Researcher: The target is a pyrin domain-containing protein from Catarrhini, possibly just one domain of it: MTSPQLEWTLQTLLEQLNEDELKSFKSLLRALPLEDVLQQTRWSEVEEADGKKLAEILIHTSSENWIRSATVTVLEEMNLTELCKMAKAEMLVRPPP

The starting binder is a nanobody, numbered sequentially rather than by an antibody scheme: QVQLVESGGGLVQAGGSLRLSCAASGIISSIIGMGWYRQAPGKERELVAGIVIRRGVTYYADSVKGRFTISRDNAKNTVYLQMNSLKPEDTAVYYCAALTLDPLKSIYWGQGTQVTVSS

Structure prediction before any mutation:
């Protein structure tokens, strides 16, 4: 719903990834059609980012709809079934009132 | 299934402090993050602070940075929100939330605890 909630959810998901998985996530993310500001971002910044920093970069460079779709797409491609199910549920579903 | 029980809310004067607690029980191994949300009358529920359970990495909303601290105990079943330098705009019902890898439900909520800050 809000950018703080999306950022924290994204950070929490990314922090579940080990080093190799985070590297794969970044590689697959780069292969997607990037929005303009993210496309202009120095990719070395992304490659050096941990989960918290990557979530911060994405929130500041990309629309929430793009982030939601991209995260689910990449997690599916990585066959990370549990994380993907959580991403679909939390990123596509609003919190209760 | 996860159950969350908050405590520690109450009435406090501006400039004061409160410490909220949230105890988790049930299938706690599925919890990957815990956080505090708040909802003031007439406003949407908003994230205040969050912590990644395994790594302890934290998140804070801009409105509370430097004043609020989220932490967890060594048993990792309870998280705390230390609220310092409280302001009347911090008045809200505070809800504990748990993000989970449970295939049936990705987020669990507590019942909420009222925090009221008088000027």
């Amino acid at each position: 719903m809000t950018s703080p909630q999306l950022e924290w959810t994204l950070q929490t998901l990314l922090e579940q990834l080990n080093e190799d998985e985070l590297k794969s996530f970044k590689s697959l993310l780069r292969a997607l059609p990037l929005e303009d500001v993210l496309q202009q971002t120095r990719w070395s910044e992304v490659e050096e980012a941990d989960g918290k920093k990557l979530a911060e970069i994405l929130i500041h460079t990309s629309s929430e709809n793009w982030i939601r779709s991209a995260t689910v797409t990449v997690l599916e491609e990585m066959n990370l079934t549990e994380l993907c199910k959580m991403a679909k549920a939390e990123m596509l579903v609003r919190p209760p009132p | 299934q996860v159950q969350l029980v908050e405590s520690g809310g109450g009435l406090v004067q501006a400039g004061g402090s409160l410490r909220l607690s949230c105890a988790a029980s049930g299938i706690i191994s599925s919890i990957i993050g815990m956080g505090w949300y708040r909802q003031a009358p007439g406003k949407e529920r908003e994230l205040v602070a969050g912590i990644v359970i395994r790594r302890g990495v934290t998140y804070y909303a801009d409105s509370v940075k430097g004043r609020f601290t989220i932490s967890r105990d060594n048993a990792k079943n309870t998280v705390y929100l230390q609220m310092n330098s409280l302001k009347p705009e911090d008045t809200a019902v505070y809800y504990c939330a748990a993000l989970t890898l449970d295939p049936l439900k990705s987020i669990y909520w507590g019942q909420g605890t009222q925090v009221t800050v008088s000027s």

Where does it sit?

Modeller: On a mostly helical face that includes target W8, T12, E15, M86 and E90. All structures and outcomes here are computed rather than measured, and real binding may differ.

Researcher: Binder S106, in CDR3, rests against target E90. Before I order S106P, does it hurt binding?

Modeller: Yes, predicted binding suffers badly, and no reliable complex emerges. Proline removes a hydroxyl and restricts the backbone, either of which might unsettle this loop.

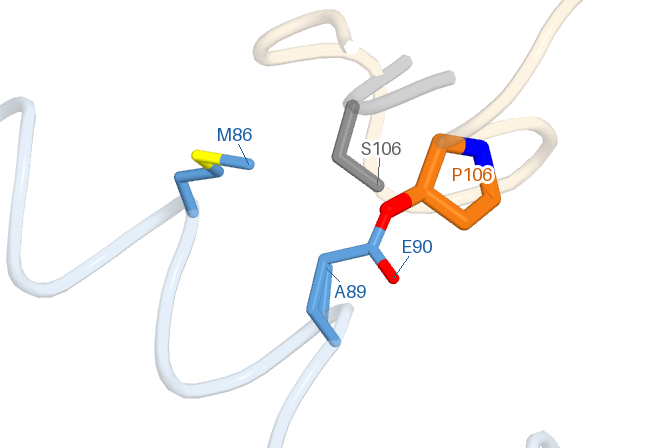
S106P near target M86, A89 and E90, with the old side chain gray, the new one orange and target residues blue. Dashes in these pictures mark polar contacts in a single prediction; the description keeps to bonds found in a majority of the models.

Researcher: Also in CDR3, T100 grazes target M86, while I107, like S106, meets E90. True or false: T100V+S106P+I107S weakens binding.

Modeller: True, it is predicted to be far weaker, with no dependable placement. S106P did that alone, so we learn little about its companions.

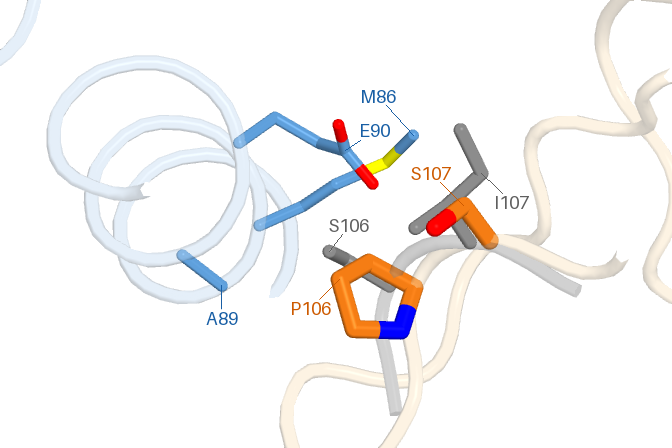
S106P and I107S near target M86, A89 and E90.

Researcher: V57 in CDR2 lies against target E15 and K52, and L101 in CDR3 against E82, L83 and M86. Is V57H+L101M+S106L worth pursuing?

Modeller: No, expected binding is much worse. The docking is uncertain, and the three mutations cannot be separated.

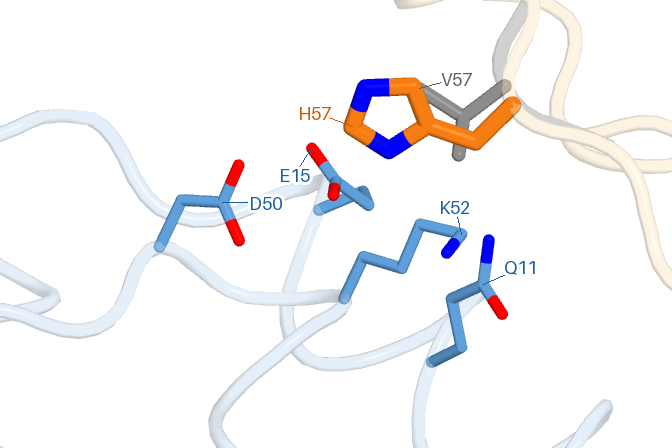
V57H near target Q11, E15, D50 and K52.

Researcher: G33, in CDR1, just brushes target W8 and T12. Does the binder attach better after G33P?

Modeller: No, it is modelled to attach far less well, without a settled position. Proline may crowd the site or distort the backbone.

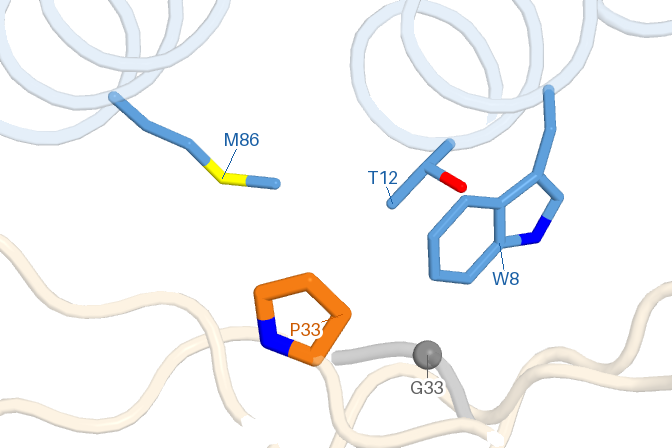
G33P near target W8, T12 and M86.

Researcher: V52, in CDR2, sits against target T12 and E15. Would V52T hurt?

Modeller: Yes, predicted binding suffers. T52 hydrogen-bonds to E15, and binder R55 adds a backbone hydrogen bond there, but the T12 contact goes. Threonine is about valine's size, so the spot may prefer a nonpolar surface. Extra hydrogen bonds need not pay.

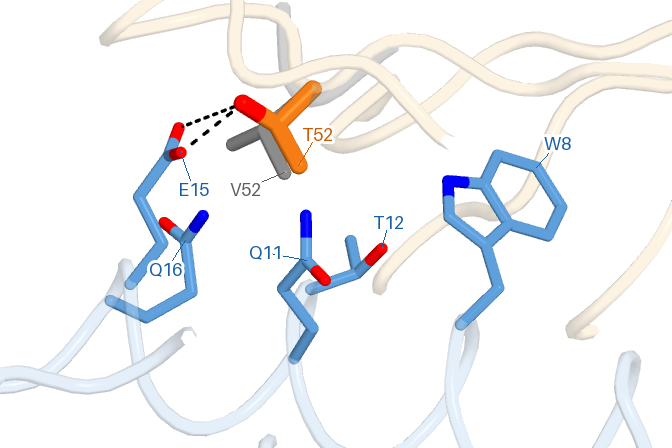
V52T near target W8, Q11, T12, E15 and Q16.

Researcher: In CDR2, I51 skims target W8, while R55 forms a salt bridge with E15 and hydrogen-bonds to the backbone of E15 and L17. True or false: I51H+R55F+S106G weakens binding.

Modeller: True, the prediction is far weaker, with no trustworthy complex. Phenylalanine cannot make arginine's polar contacts, but the other mutations may matter too.

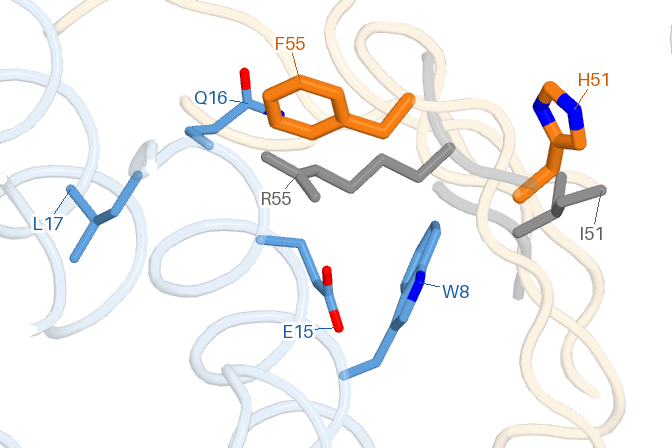
R55F and I51H near target W8, E15, Q16 and L17.

Researcher: G50, in CDR2, lightly touches target W8. Is G50S worth pursuing?

Modeller: No, computed binding is much worse and the placement unreliable. The tryptophan may need the room that glycine leaves.

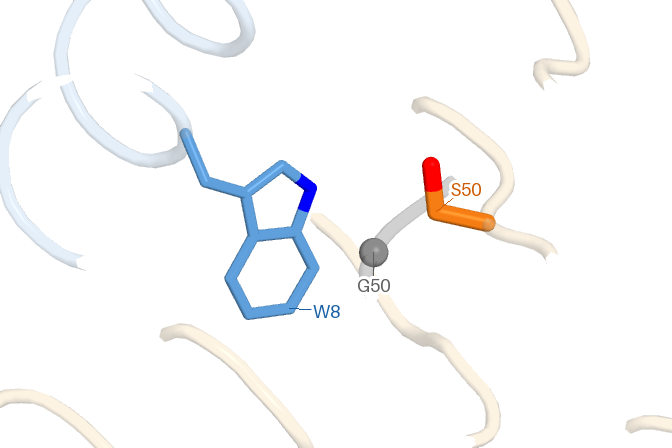
G50S near target W8.

Researcher: The backbone of T58, in CDR2, hydrogen-bonds to target Q11 and K52. Combining that position with G50 by W8 and V52 by T12 and E15, does G50S+V52M+T58S attach better?

Modeller: No, far less well in the prediction, again without a clear arrangement. G50S alone could account for it.

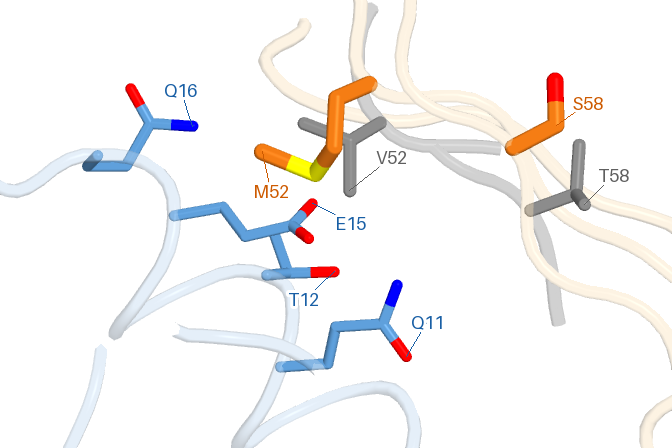
V52M and T58S near target Q11, T12, E15 and Q16.

Researcher: Y59, in CDR2, leans on target P4, E7 and W8. Before Y59F goes on the order sheet, does it hurt?

Modeller: Yes, expected binding drops sharply, and no convincing complex forms. Only a hydroxyl is removed, and it had no evident hydrogen bond to the target, so the contacts don't explain this.

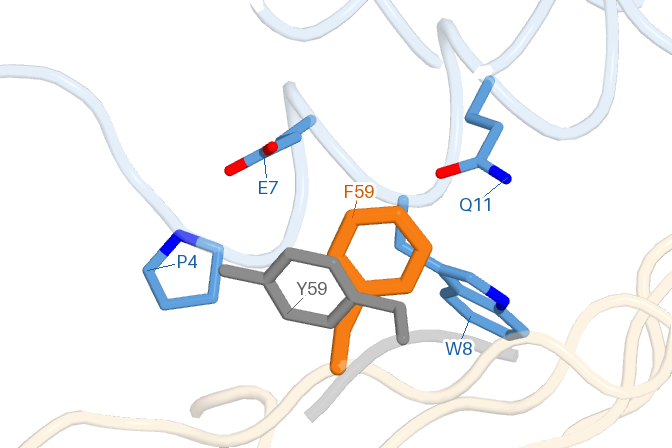
Y59F near target P4, E7, W8 and Q11.

Researcher: L99, in CDR3, touches target W8, T12, M86 and E90. True or false: I51K+T58H+L99V, which also alters CDR2 near W8, Q11 and K52, weakens binding.

Modeller: True, it is predicted to be far weaker, with its position unresolved. Valine may be too short to span those residues, though no mutation is isolated. The starting nanobody remains the best design so far.

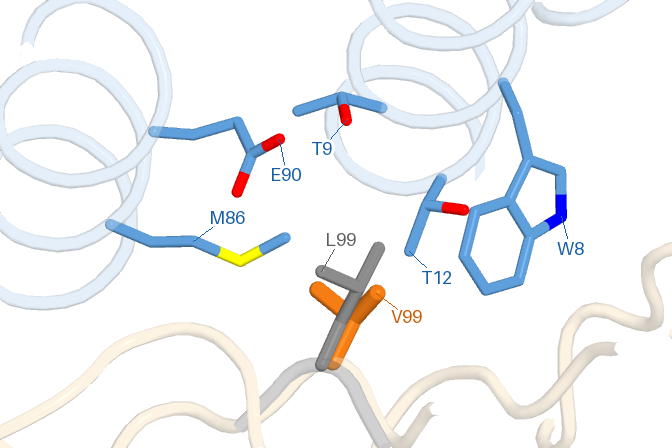
L99V near target W8, T9, T12, M86 and E90.

Researcher: Back to I107, which lies against target E90. Is I107S alone worth pursuing?

Modeller: Yes, it is predicted to bind better. S107 hydrogen-bonds to E90, and a hydroxyl probably suits that carboxylate better than a hydrocarbon does. I107S is carried forward in the best design so far.

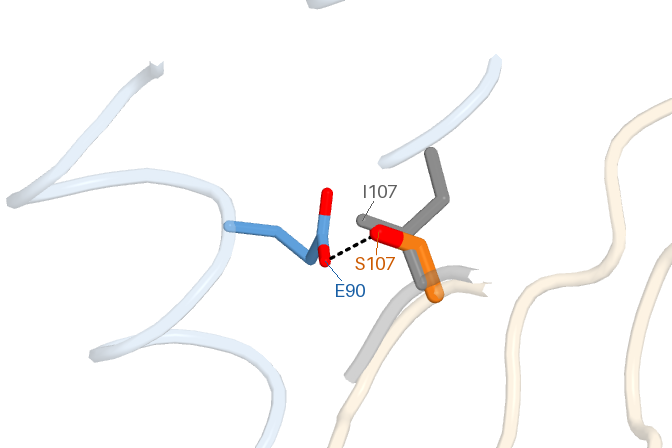
I107S near target E90.

Researcher: On that background, does G33A, at the glycine brushing target W8 and T12, improve attachment?

Modeller: No, modelled attachment is far poorer, with no secure docking. With these neighbours, even a methyl group may be hard to accommodate.

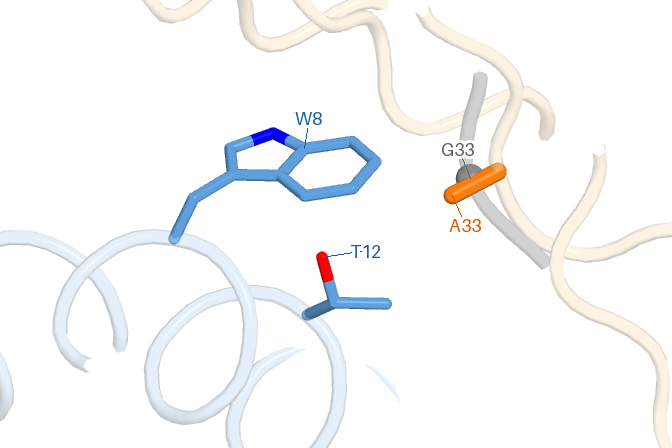
G33A near target W8 and T12.

Researcher: S106 now touches target M86 and E90 and hydrogen-bonds to E90. Does S106P hurt here?

Modeller: Yes, predicted binding suffers heavily, and the complex is again uncertain. Proline cannot donate that hydrogen bond, which may contribute.

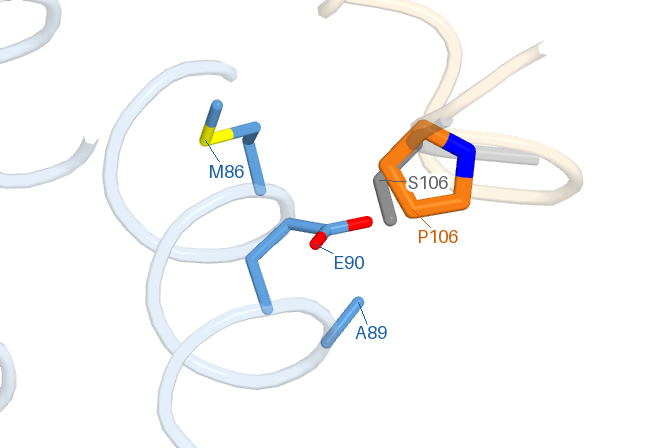
S106P near target M86, A89 and E90.

Researcher: G33 and L99 both border target W8 and T12, with L99 also reaching M86 and E90, and L101 covers E82, L83 and M86. True or false: G33A+L99M+L101R weakens binding.

Modeller: False, it is predicted to bind more strongly. A33 nestles against W8 and T12. M99 keeps T12, M86 and E90 but leaves W8, and R101 only grazes Q16, E82 and M86. Binder Y37 gains a hydrogen bond to target Q5, V52 trades T12 for W8, and L47 loses P4.

Since G33A alone was so costly, its effect depends on its companions. Flexible methionine may make room for the methyl, but no mutation can take sole credit. All three join the best design so far.

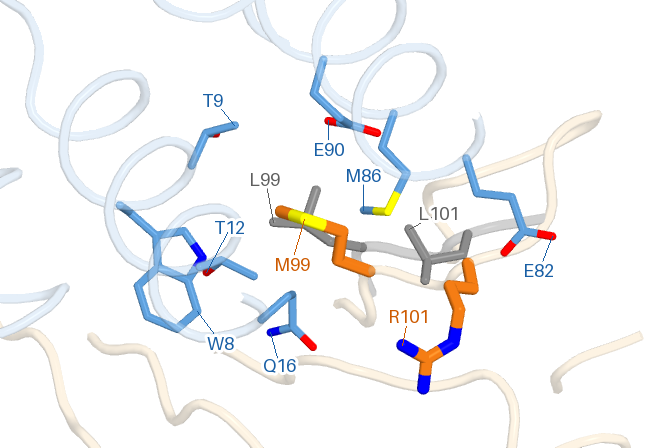
L99M and L101R near target W8, T9, T12, Q16, E82, M86 and E90.

Researcher: R55 still has its salt bridge to target E15 and its bonds to the E15 and L17 backbone. Is R55N worth pursuing?

Modeller: Yes, computed binding improves. N55 hydrogen-bonds to E15, and neighbouring binder R54 now bonds to the E15 backbone. The shorter residue may let R54 move in, so two residues share the work. R55N is kept.

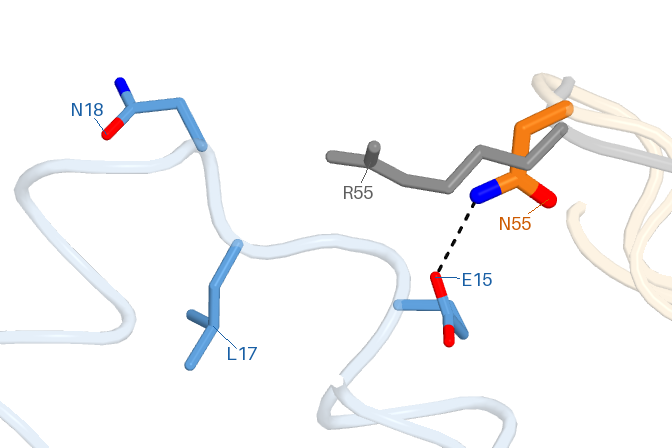
R55N near target E15, L17 and N18.

Researcher: A33 sits against target W8 and T12. Does the binder attach better with A33R?

Modeller: No, it is expected to attach far less well, with no credible placement. A long, charged side chain probably cannot fit where alanine only conditionally did.

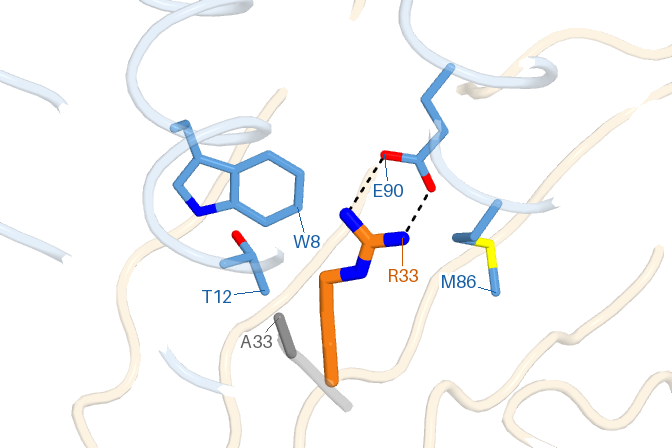
A33R near target W8, T12, M86 and E90.

Researcher: R54 hydrogen-bonds to the backbone of target E15 and L17, N55 to E15, and S106 to E90. Would R54K+N55R+S106P hurt?

Modeller: Yes, predicted binding is worse, though a complex still forms. R55 regains its salt bridge, but K54 makes no lasting contact. P106 touches E90 without the hydrogen bond, binder P103 picks up target K85, and M99 loses M86. So proline can fit at 106 in this setting. The lost hydrogen bonds plausibly outweigh the gains, though the blame cannot be divided.

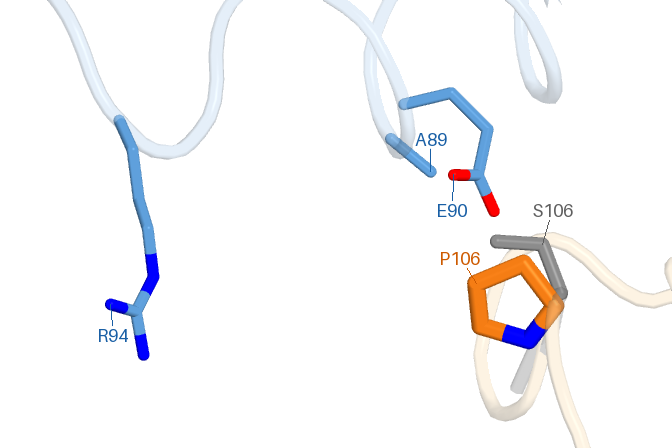
S106P near target A89, E90 and R94.

Researcher: Which candidate is best overall?

Modeller: The one carrying G33A+R55N+L99M+L101R+I107S, predicted to bind far better than the start, with a confidently modelled interface: QVQLVESGGGLVQAGGSLRLSCAASGIISSIIAMGWYRQAPGKERELVAGIVIRNGVTYYADSVKGRFTISRDNAKNTVYLQMNSLKPEDTAVYYCAAMTRDPLKSSYWGQGTQVTVSS

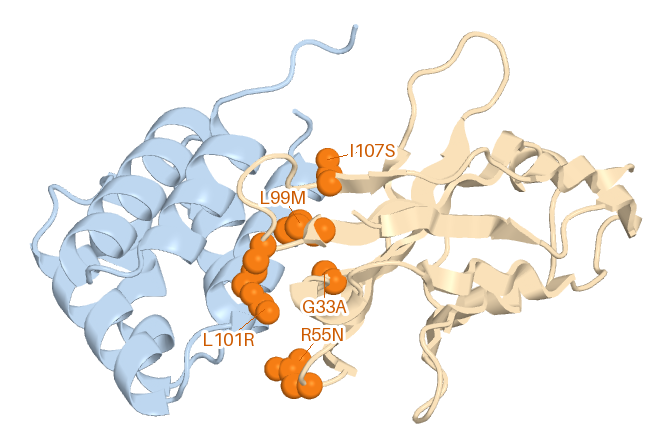
The final complex, with the target pale blue, the binder pale orange and side chains that differ from the start as orange spheres.

Researcher: What does this target want from a binder?

Modeller: The predictions favor close, mostly nonpolar packing around target W8, T12 and M86, supplied by binder I32, A33, L47, V52, Y59 and M99. Position 50 does best as glycine, and 33 needs to stay small, with alanine favored only alongside M99 and R101.

Around that patch they favor hydrogen bonds: R54 and N55 to the target's E15 region, the T58 backbone to Q11 and K52, Y37 to Q5, and S106 to E90. Serine also beats isoleucine at 107, although its own bond to E90 is not evident in the final complex.

They argue against proline at 33 or 106, arginine at 33, serine at 50, threonine at 52 and phenylalanine at 59. A salt bridge to E15 is not required, and a mutation that is costly alone may fit once its neighbours change.